# Mutating a minibinder against an ester cyclase

The target is an ester cyclase from Actinomycetota, or possibly one domain of it.

Target sequence: MPVILPDANPDGDTEETRRVFVEFMVGQERDFPYPPDDSWKGRMRALVEEYCDPDIVIRNVPVRSPGRDGYADFLVALGMAYPDGQTSFNLIAADGDTVASKWTFRATQQSAHFEHGAAGQKIEIDGMSFARVRGGKLVEYYSLADKLAWAKQLGIVDQSVEL

Starting binder: GDEDEEDEDEEEQELFEEVMVLFFSAMGMLGGLYNKFKDSMNDEDKEEFRSIAREFFFLYDAIFYSDMPLEEIKELLKALIERLDEFYEKLQ

The two are predicted to dock like this:
């Protein structure tokens, strides 16, 4: 089967694209005690307002509403659920108005709501993200997390399953 | 007016945050329970665990891909957490 390549000519400013993506990701640092307070939530929403277009297209992230507000709602909820979450980037590569990244998300499971909880279990999820930047803002964001590995870590899928 | 719309949006967002905390707590309970008891579960226990896991994934779908009200999802998550606690006690 032949390899089909995209049309060449990515428009945009590679340095601006990389800068905007990196600043947005770095701004999401979570060095605060559990649970996050209203100041953290406000800071996250302000960050999203600064770096994301109001009509940003979010793909393959489970948002309840489109655009910037739905994405902010998700990021806030994720931070509430994983206050010690950290993302390590293995690769950030920009070309024109597009940036691709490879990352690992690490966090501690929270289980404060049950008597015999498994609080303290570590999760580690690899993933990839792609973003498009125009006018100094993200206009598209796509994320692909390794959900099978996540499900295996949680015991929901047998460890022997391979794809 | 718009003030009523803003109040509903804030209430919906707070409910969404509660639901997500409960959802991820249930996920951690599932993982913790499995890791602690996986080598001592008989076939009946394993089927119960899988049944709970199926309900967990149904609720993920309900949160993101359905019209189910978040208040209803919240109550279902609370019930799932109680079911997980009871199952944990059984396996002790």
């Amino acid at each position: 089967m032949p390899v089909i390549l995209p049309d060449a000519n990515p428009d945009g400013d590679t340095e601006e694209t990389r800068r905007v993506f990196v600043e947005f990701m770095v701004g999401q640092e979570r060095d605060f005690p559990y649970p996050p307070d209203d100041s953290w939530k406000g800071r996250m929403r302000a960050l999203v307002e600064e770096y994301c277009d109001p009509d940003i297209v979010i793909r393959n992230v489970p948002v309840r509403s489109p655009g910037r507000d739905g994405y902010a709602d998700f990021l806030v909820a994720l931070g509430m659920a994983y206050p010690d979450g950290q993302t390590s980037f293995n690769l950030i590569a920009a070309d024109g108005d597009t940036v691709a990244s490879k990352w690992t998300f690490r966090a501690t499971q929270q289980s404060a709501h049950f008597e015999h909880g498994a609080a303290g279990q570590k999760i580690e999820i690899d993933g990839m993200s792609f973003a498009r930047v125009r006018g100094g803002k993200l206009v598209e964001y796509y994320s692909l997390a390794d959900k099978l590995a996540w499900a295996k870590q949680l015991g929901i899928v047998d460890q022997s399953v391979e794809l | 007016g718009d003030e009523d719309e803003e109040d509903e949006d804030e209430e919906e967002q707070e409910l969404f945050e509660e639901v997500m905390v409960l959802f991820f707590s249930a996920m951690g309970m599932l993982g913790g329970l499995y890791n602690k008891f996986k080598d001592s579960m008989n076939d009946e226990d394993k089927e119960e665990f899988r049944s709970i896991a199926r309900e967990f994934f149904f609720l993920y779908d309900a949160i993101f891909y359905s019209d189910m009200p978040l208040e209803e999802i919240k109550e279902l998550l609370k019930a799932l957490i109680e079911r997980l606690d009871e199952f944990y006690e059984k396996l002790q």

All structures, and all verdicts on whether a mutation strengthens, weakens or maintains binding, are computed rather than measured.

## Helix 1 and the target's W150 and L154

Trial 1 makes M27L in the binder's helix 1, where methionine rests against target W150 and L154. Predicted binding is essentially unchanged. Leucine meets the same residues, suggesting that either hydrophobic side chain suits this patch. Only improvements are carried forward, so the starting binder remains the baseline.

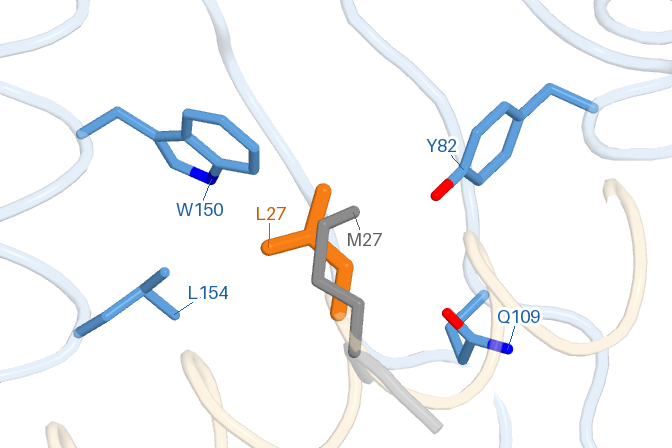
M27L beside target Y82, Q109, W150 and L154, with the old side chain gray, the new one orange and target residues blue. Dashes in these pictures mark polar contacts in a single prediction; some don't hold up in repeat predictions, and the text doesn't count them.

## The target loops around R64 and H116

Trial 2 combines E12D/L30V/A62N/D85F. Binder E12 forms a salt bridge with target R64, which A62 grazes; L30 brushes target L154 and I156, and D85 lies against target F114. The calculation disfavors the set. It yields no reliable bound arrangement, so contacts cannot explain the loss.

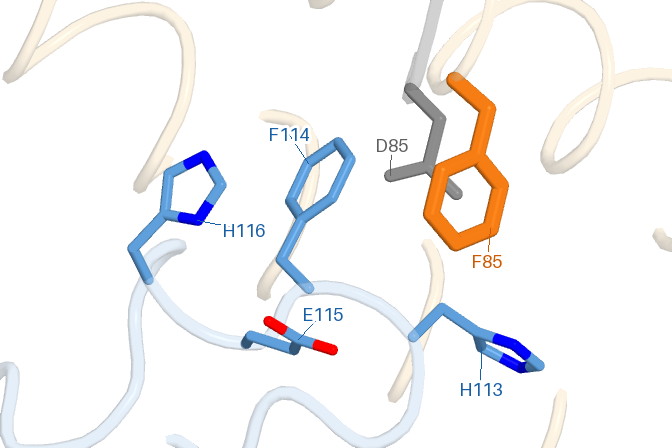
D85F with target H113, F114, E115 and H116.

Trial 3, E12Q/L30V/Y88F/E89Q, revisits positions 12 and 30 and changes two helix 3 residues touching target H116, E89 with a hydrogen bond. Predicted binding stays level. Q12 and Q89 hold no lasting contacts, while F88 still meets target H116 and V30 settles against target I156. The lost polar interactions may be dispensable, or offset by packing.

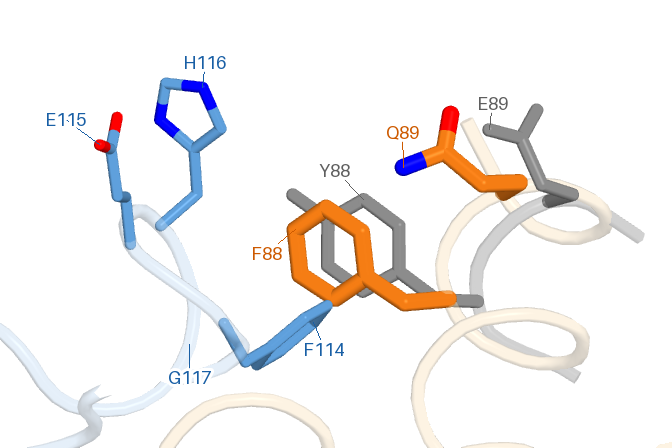
Y88F/E89Q near target F114, E115, H116 and G117.

Trial 4 replaces four aromatic residues through F16D/F57M/Y60L/F64L. Binder F16 contacts target R64, D73 and A77, F57 meets target I156, and Y60 and F64 lean on target P62. Predicted binding is far weaker, with no dependable placement of the binder. Aspartate near target D73 could be repelled, and proline loses its aromatic partners, but these effects cannot be separated.

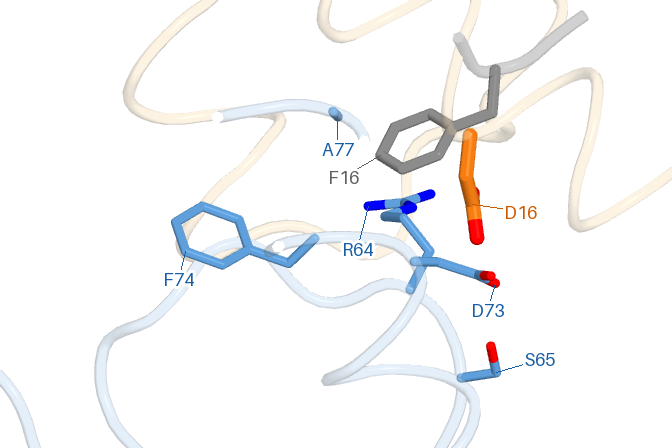
F16D among target R64, D73, F74 and A77.

Trial 5 makes Y65E/E89D, changing a loop tyrosine without a stable target partner and the glutamate bonded to target H116. The calculation finds little difference. E65 is also unengaged, and D89 preserves the hydrogen bond, so the shorter acid apparently suffices.

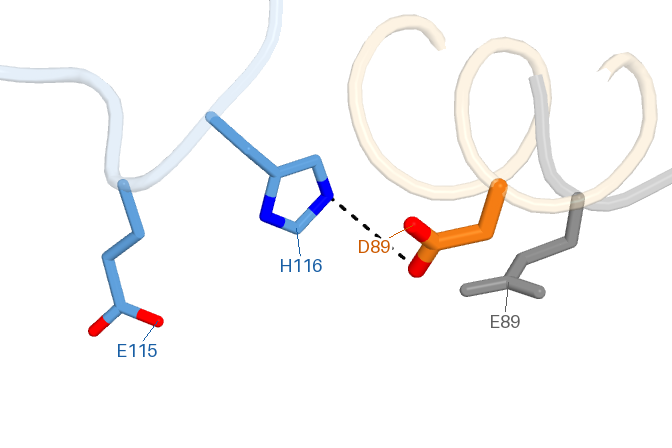
E89D beside target E115 and H116.

## Along helix 1, between target L154 and K41

Trial 6 introduces G31S/F57L. Binder G31 only skims target Q121 and L154, while F57 in helix 2 rests on target I156. The pair is expected to help and becomes the baseline. S31 now fits against target L154, L57 keeps the contact with I156, and binder M20 reaches target F74. Serine may fill a small gap left by glycine, though neither mutation is tested alone.

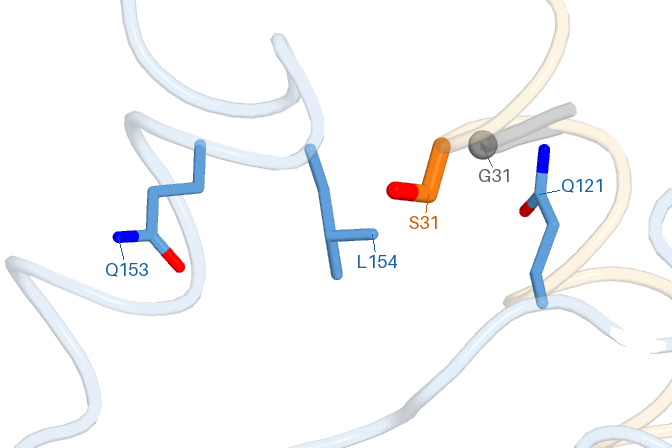
G31S with target Q121, Q153 and L154.

Trial 7 makes E17R/G28N/L57M/D85N. Binder E17 pairs with target K41 and touches V76, A77 and M80; G28 grazes target Q109, A118 and Q121. L57 meets target I156, and D85 contacts target H113 and H116. The calculation strongly disfavors the combination and cannot place it confidently. Reversing a charge beside the target's lysine is one plausible cause, and crowding at position 28 another.

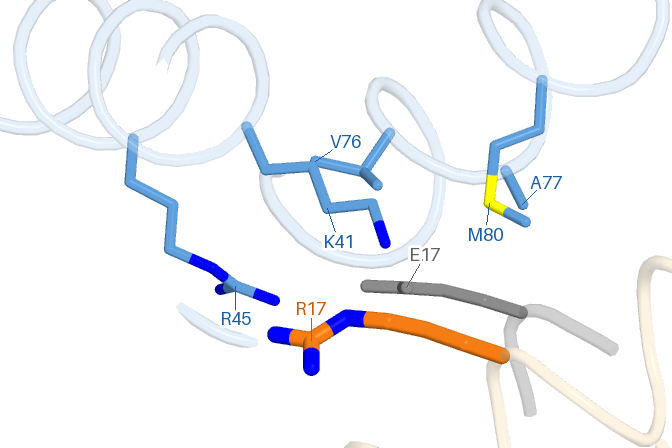
E17R near target K41, R45, V76 and M80.

Trial 8 tests Q13R, where glutamine lies against target D73. Predicted binding hardly moves. Arginine makes a salt bridge with D73 but also presses against positively charged target R45, and binder E12 loses its bridge to target R64. Gains and losses may cancel.

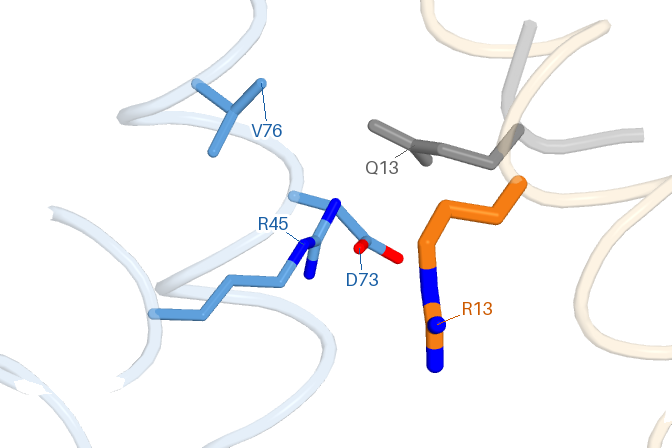
Q13R with target R45, D73 and V76.

Trial 9 is Q13R/M27L/G32T/N35F. Q13 and M27 have the partners already described, while G32 and N35 only brush target Q121 and Q153, respectively. Predicted binding is stronger, and all four enter the baseline. The binder shifts: L27 adds target Q109 and I156, T32 reaches target F114, and F35 spreads over target Q121, Q153, L154 and G155. R13 rests on target R45, and S31 hydrogen-bonds to the backbone of target L154. Since Q13R and M27L are neutral alone, the larger side chains at 32 and 35 may matter, or the four may cooperate.

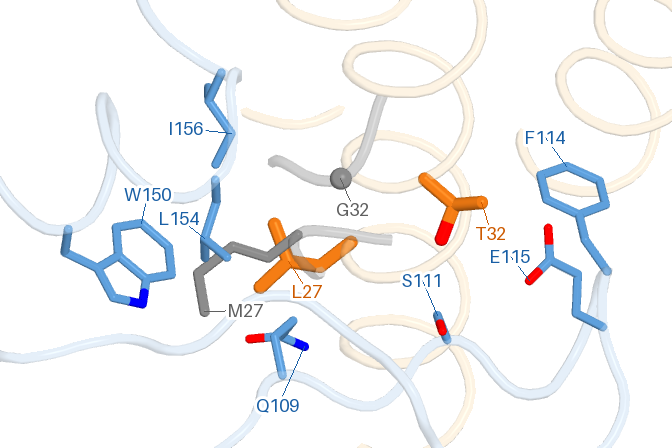
M27L/G32T among target Q109, F114, W150, L154 and I156.

## Around target H113 and F114

Trial 10 makes D85K in helix 3, replacing an aspartate hydrogen-bonded to target H113. The calculation favors it, and it is kept. Lysine lies against H113, while target E115 gains a salt bridge from binder K36 and a hydrogen bond from binder Y88. A more positive surface probably suits this loop's glutamate.

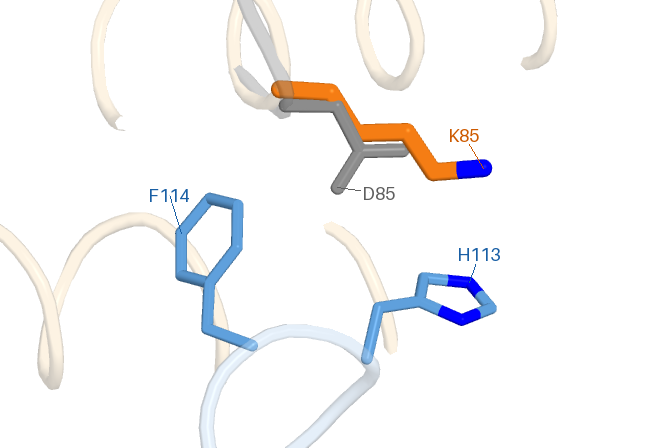
D85K beside target H113 and F114.

Trial 11 combines M20F/T32Y/F35V/Y65L. Binder M20 touches target A77, T32 meets target F114, F35 covers the patch around target L154, and Y65 now leans on target P62. The set is expected to hurt badly. F20 and Y32 reach more of the target, but V35 merely grazes target Q121, L65 disengages, and binder K36 loses its salt bridge. The added bulk may disturb the fit while useful aromatic packing disappears.

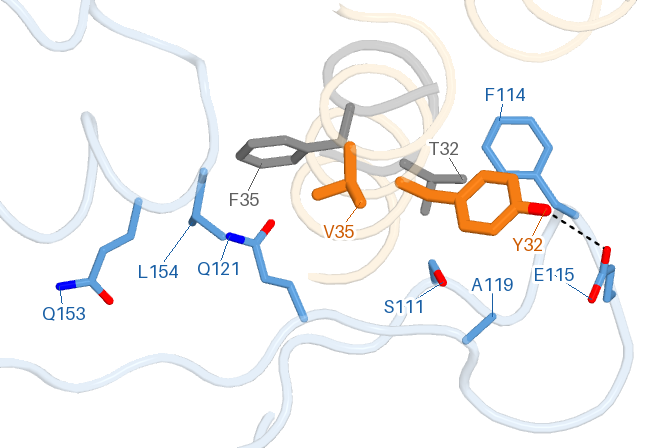
T32Y/F35V with target F114, A119, Q121 and L154.

## The target surface around P62 and A81

Trial 12, Y60R, changes a helix 2 tyrosine resting on target P62. Predicted binding is weaker. Arginine finds no lasting partner, and binder Y88 loses its hydrogen bond to target E115. An aromatic face likely suits the proline ring better than a flexible, charged chain does.

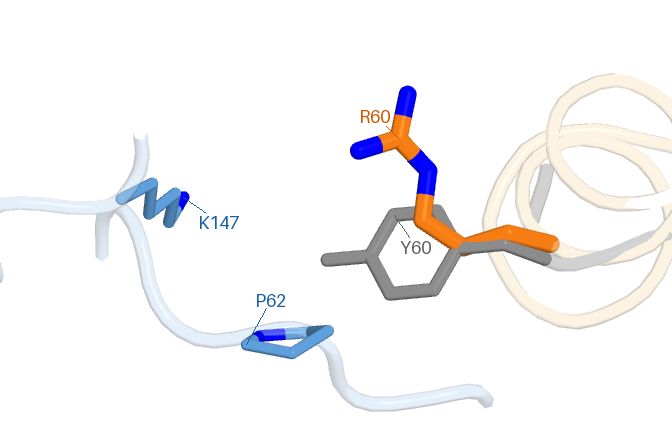
Y60R near target P62 and K147.

Trial 13 makes F24M/P69E. Binder F24 sits against target A81, and P69, in a loop, skims target R64. The pair is disfavored by the calculation. M24 touches target A81 and Y82, while E69 makes no stable contact. The contacts offer little explanation; the rigidity of either original residue may matter.

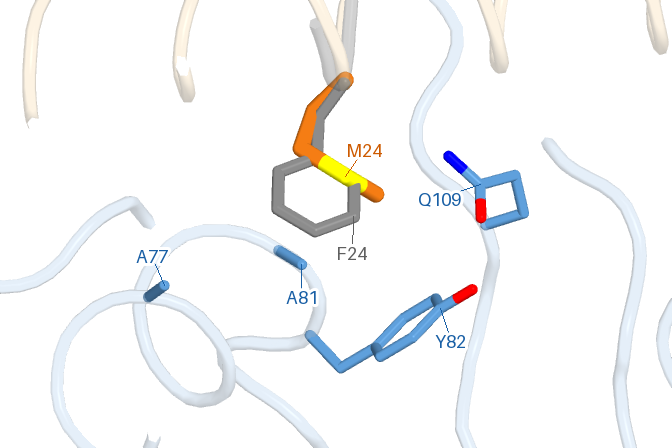
F24M with target A77, A81, Y82 and Q109.

Trial 14 introduces E17K/F35L/L57F/F64W. Binder E17 now bridges target K41 and R45, F35 covers target L154 and its neighbors, L57 grazes target I156, and F64 contacts target P62 and V63. Predicted binding is much weaker, and no trustworthy arrangement emerges. As with E17R, a positive charge facing basic target residues is a suspect, though neither reversal is tested alone.

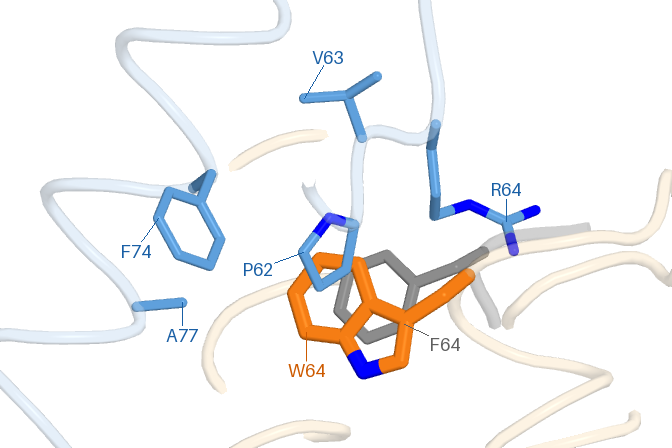
F64W among target P62, V63, R64, F74 and A77.

## Helix 2 and its neighbors

Trial 15 makes D9K/S25K/F49Y/E75A. Binder D9 and E75 lack stable target partners, while S25 lightly touches target H113 and F49 target G155. The calculation favors this set, which becomes the baseline. K9 forms a salt bridge with target D69, K25 lies along target H113, and Y49 hydrogen-bonds to the backbone of target G155, presumably through its hydroxyl. A75 stays unengaged, and binder T32 gains a hydrogen bond to the backbone of target S111. Longer reach and added polar groups may share the credit.

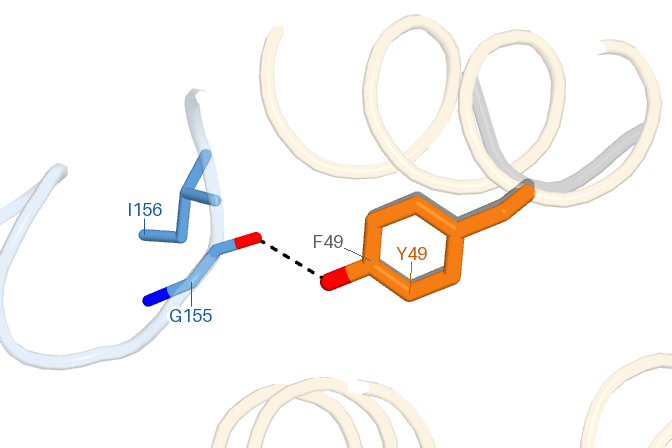
F49Y beside target G155 and I156.

Trial 16 isolates F64W, at the ring resting on target P62 and V63. Predicted binding is about the same. Tryptophan also reaches target R64, F74 and A77, but binder A62 and M68 lose their backbone hydrogen bonds to R64. Extra packing seems to be traded for polar bonding.

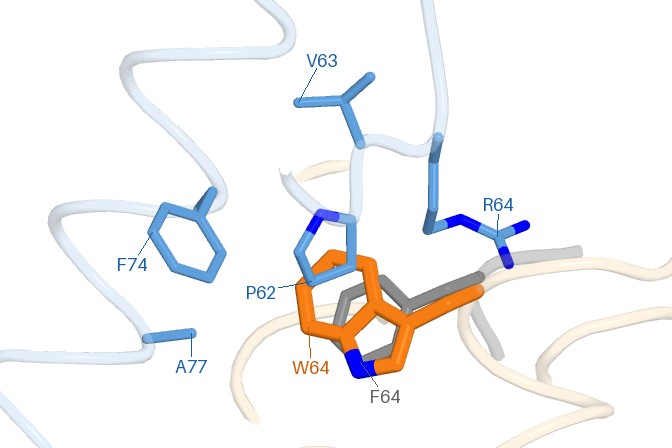
F64W with target P62, V63, R64, F74 and A77.

Trial 17 makes A53G, where alanine just reaches target I156. This is expected to hurt. Glycine loses the contact, and binder Y34 loses a hydrogen bond to target D158. Removing the methyl group may loosen both the local packing and the helix.

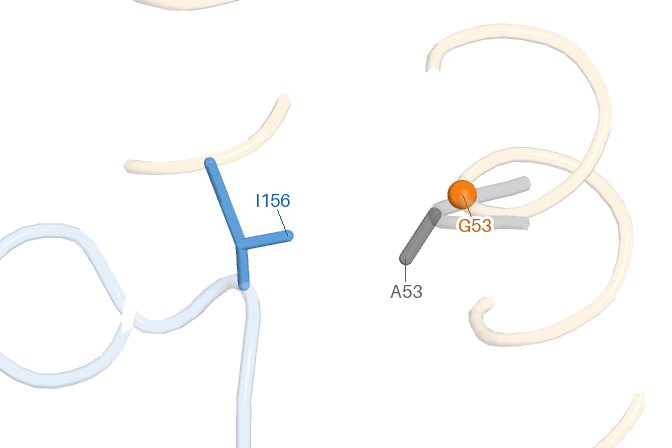
A53G beside target I156.

Trial 18, A53G/I63V, pairs that mutation with one at I63, which has a backbone hydrogen bond to target R64. Predicted binding is again weaker than the baseline's. V63 keeps the bond, but the losses seen with A53G recur, pointing to glycine as the likely cause.

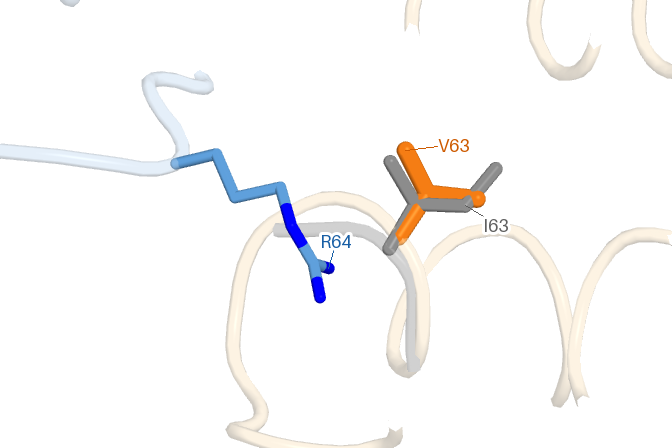
I63V beside target R64.

## The interface as a whole

The best design comes from trial 15 and carries D9K/Q13R/S25K/M27L/G31S/G32T/N35F/F49Y/F57L/D85K. Its predicted binding is far stronger than the starting binder's, and its interface is modelled with confidence.

Final sequence: GDEDEEDEKEEERELFEEVMVLFFKALGMLSTLYFKFKDSMNDEDKEEYRSIAREFLFLYDAIFYSDMPLEEIKALLKALIERLKEFYEKLQ

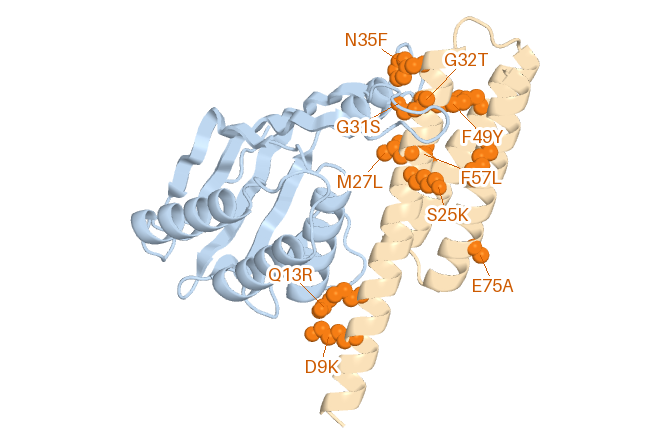
The final complex, with the target pale blue, the binder pale orange and side chains that differ from the start as orange spheres.

The predictions favor a binder with extensive hydrophobic packing. In helix 1, F16, M20 and F24 follow the target helix from D73 to A81, while leucine or methionine at 27 and phenylalanine at 35 cover the region around target L154. Aromatic side chains at 60 and 64 suit target P62.

Polar matches complete the favored interface: K9 opposite target D69, E17 opposite target K41 and R45, K36 opposite target E115, and lysines at 25 and 85 near target H113. Hydroxyl-bearing residues at 31, 32 and 49 hydrogen-bond to the target backbone.

The calculations argue most directly against arginine at 60 and glycine at 53. Less certainly, because the mutations come in groups, they discourage positive charge at 17 and removing the rings at 16, 24 or 35.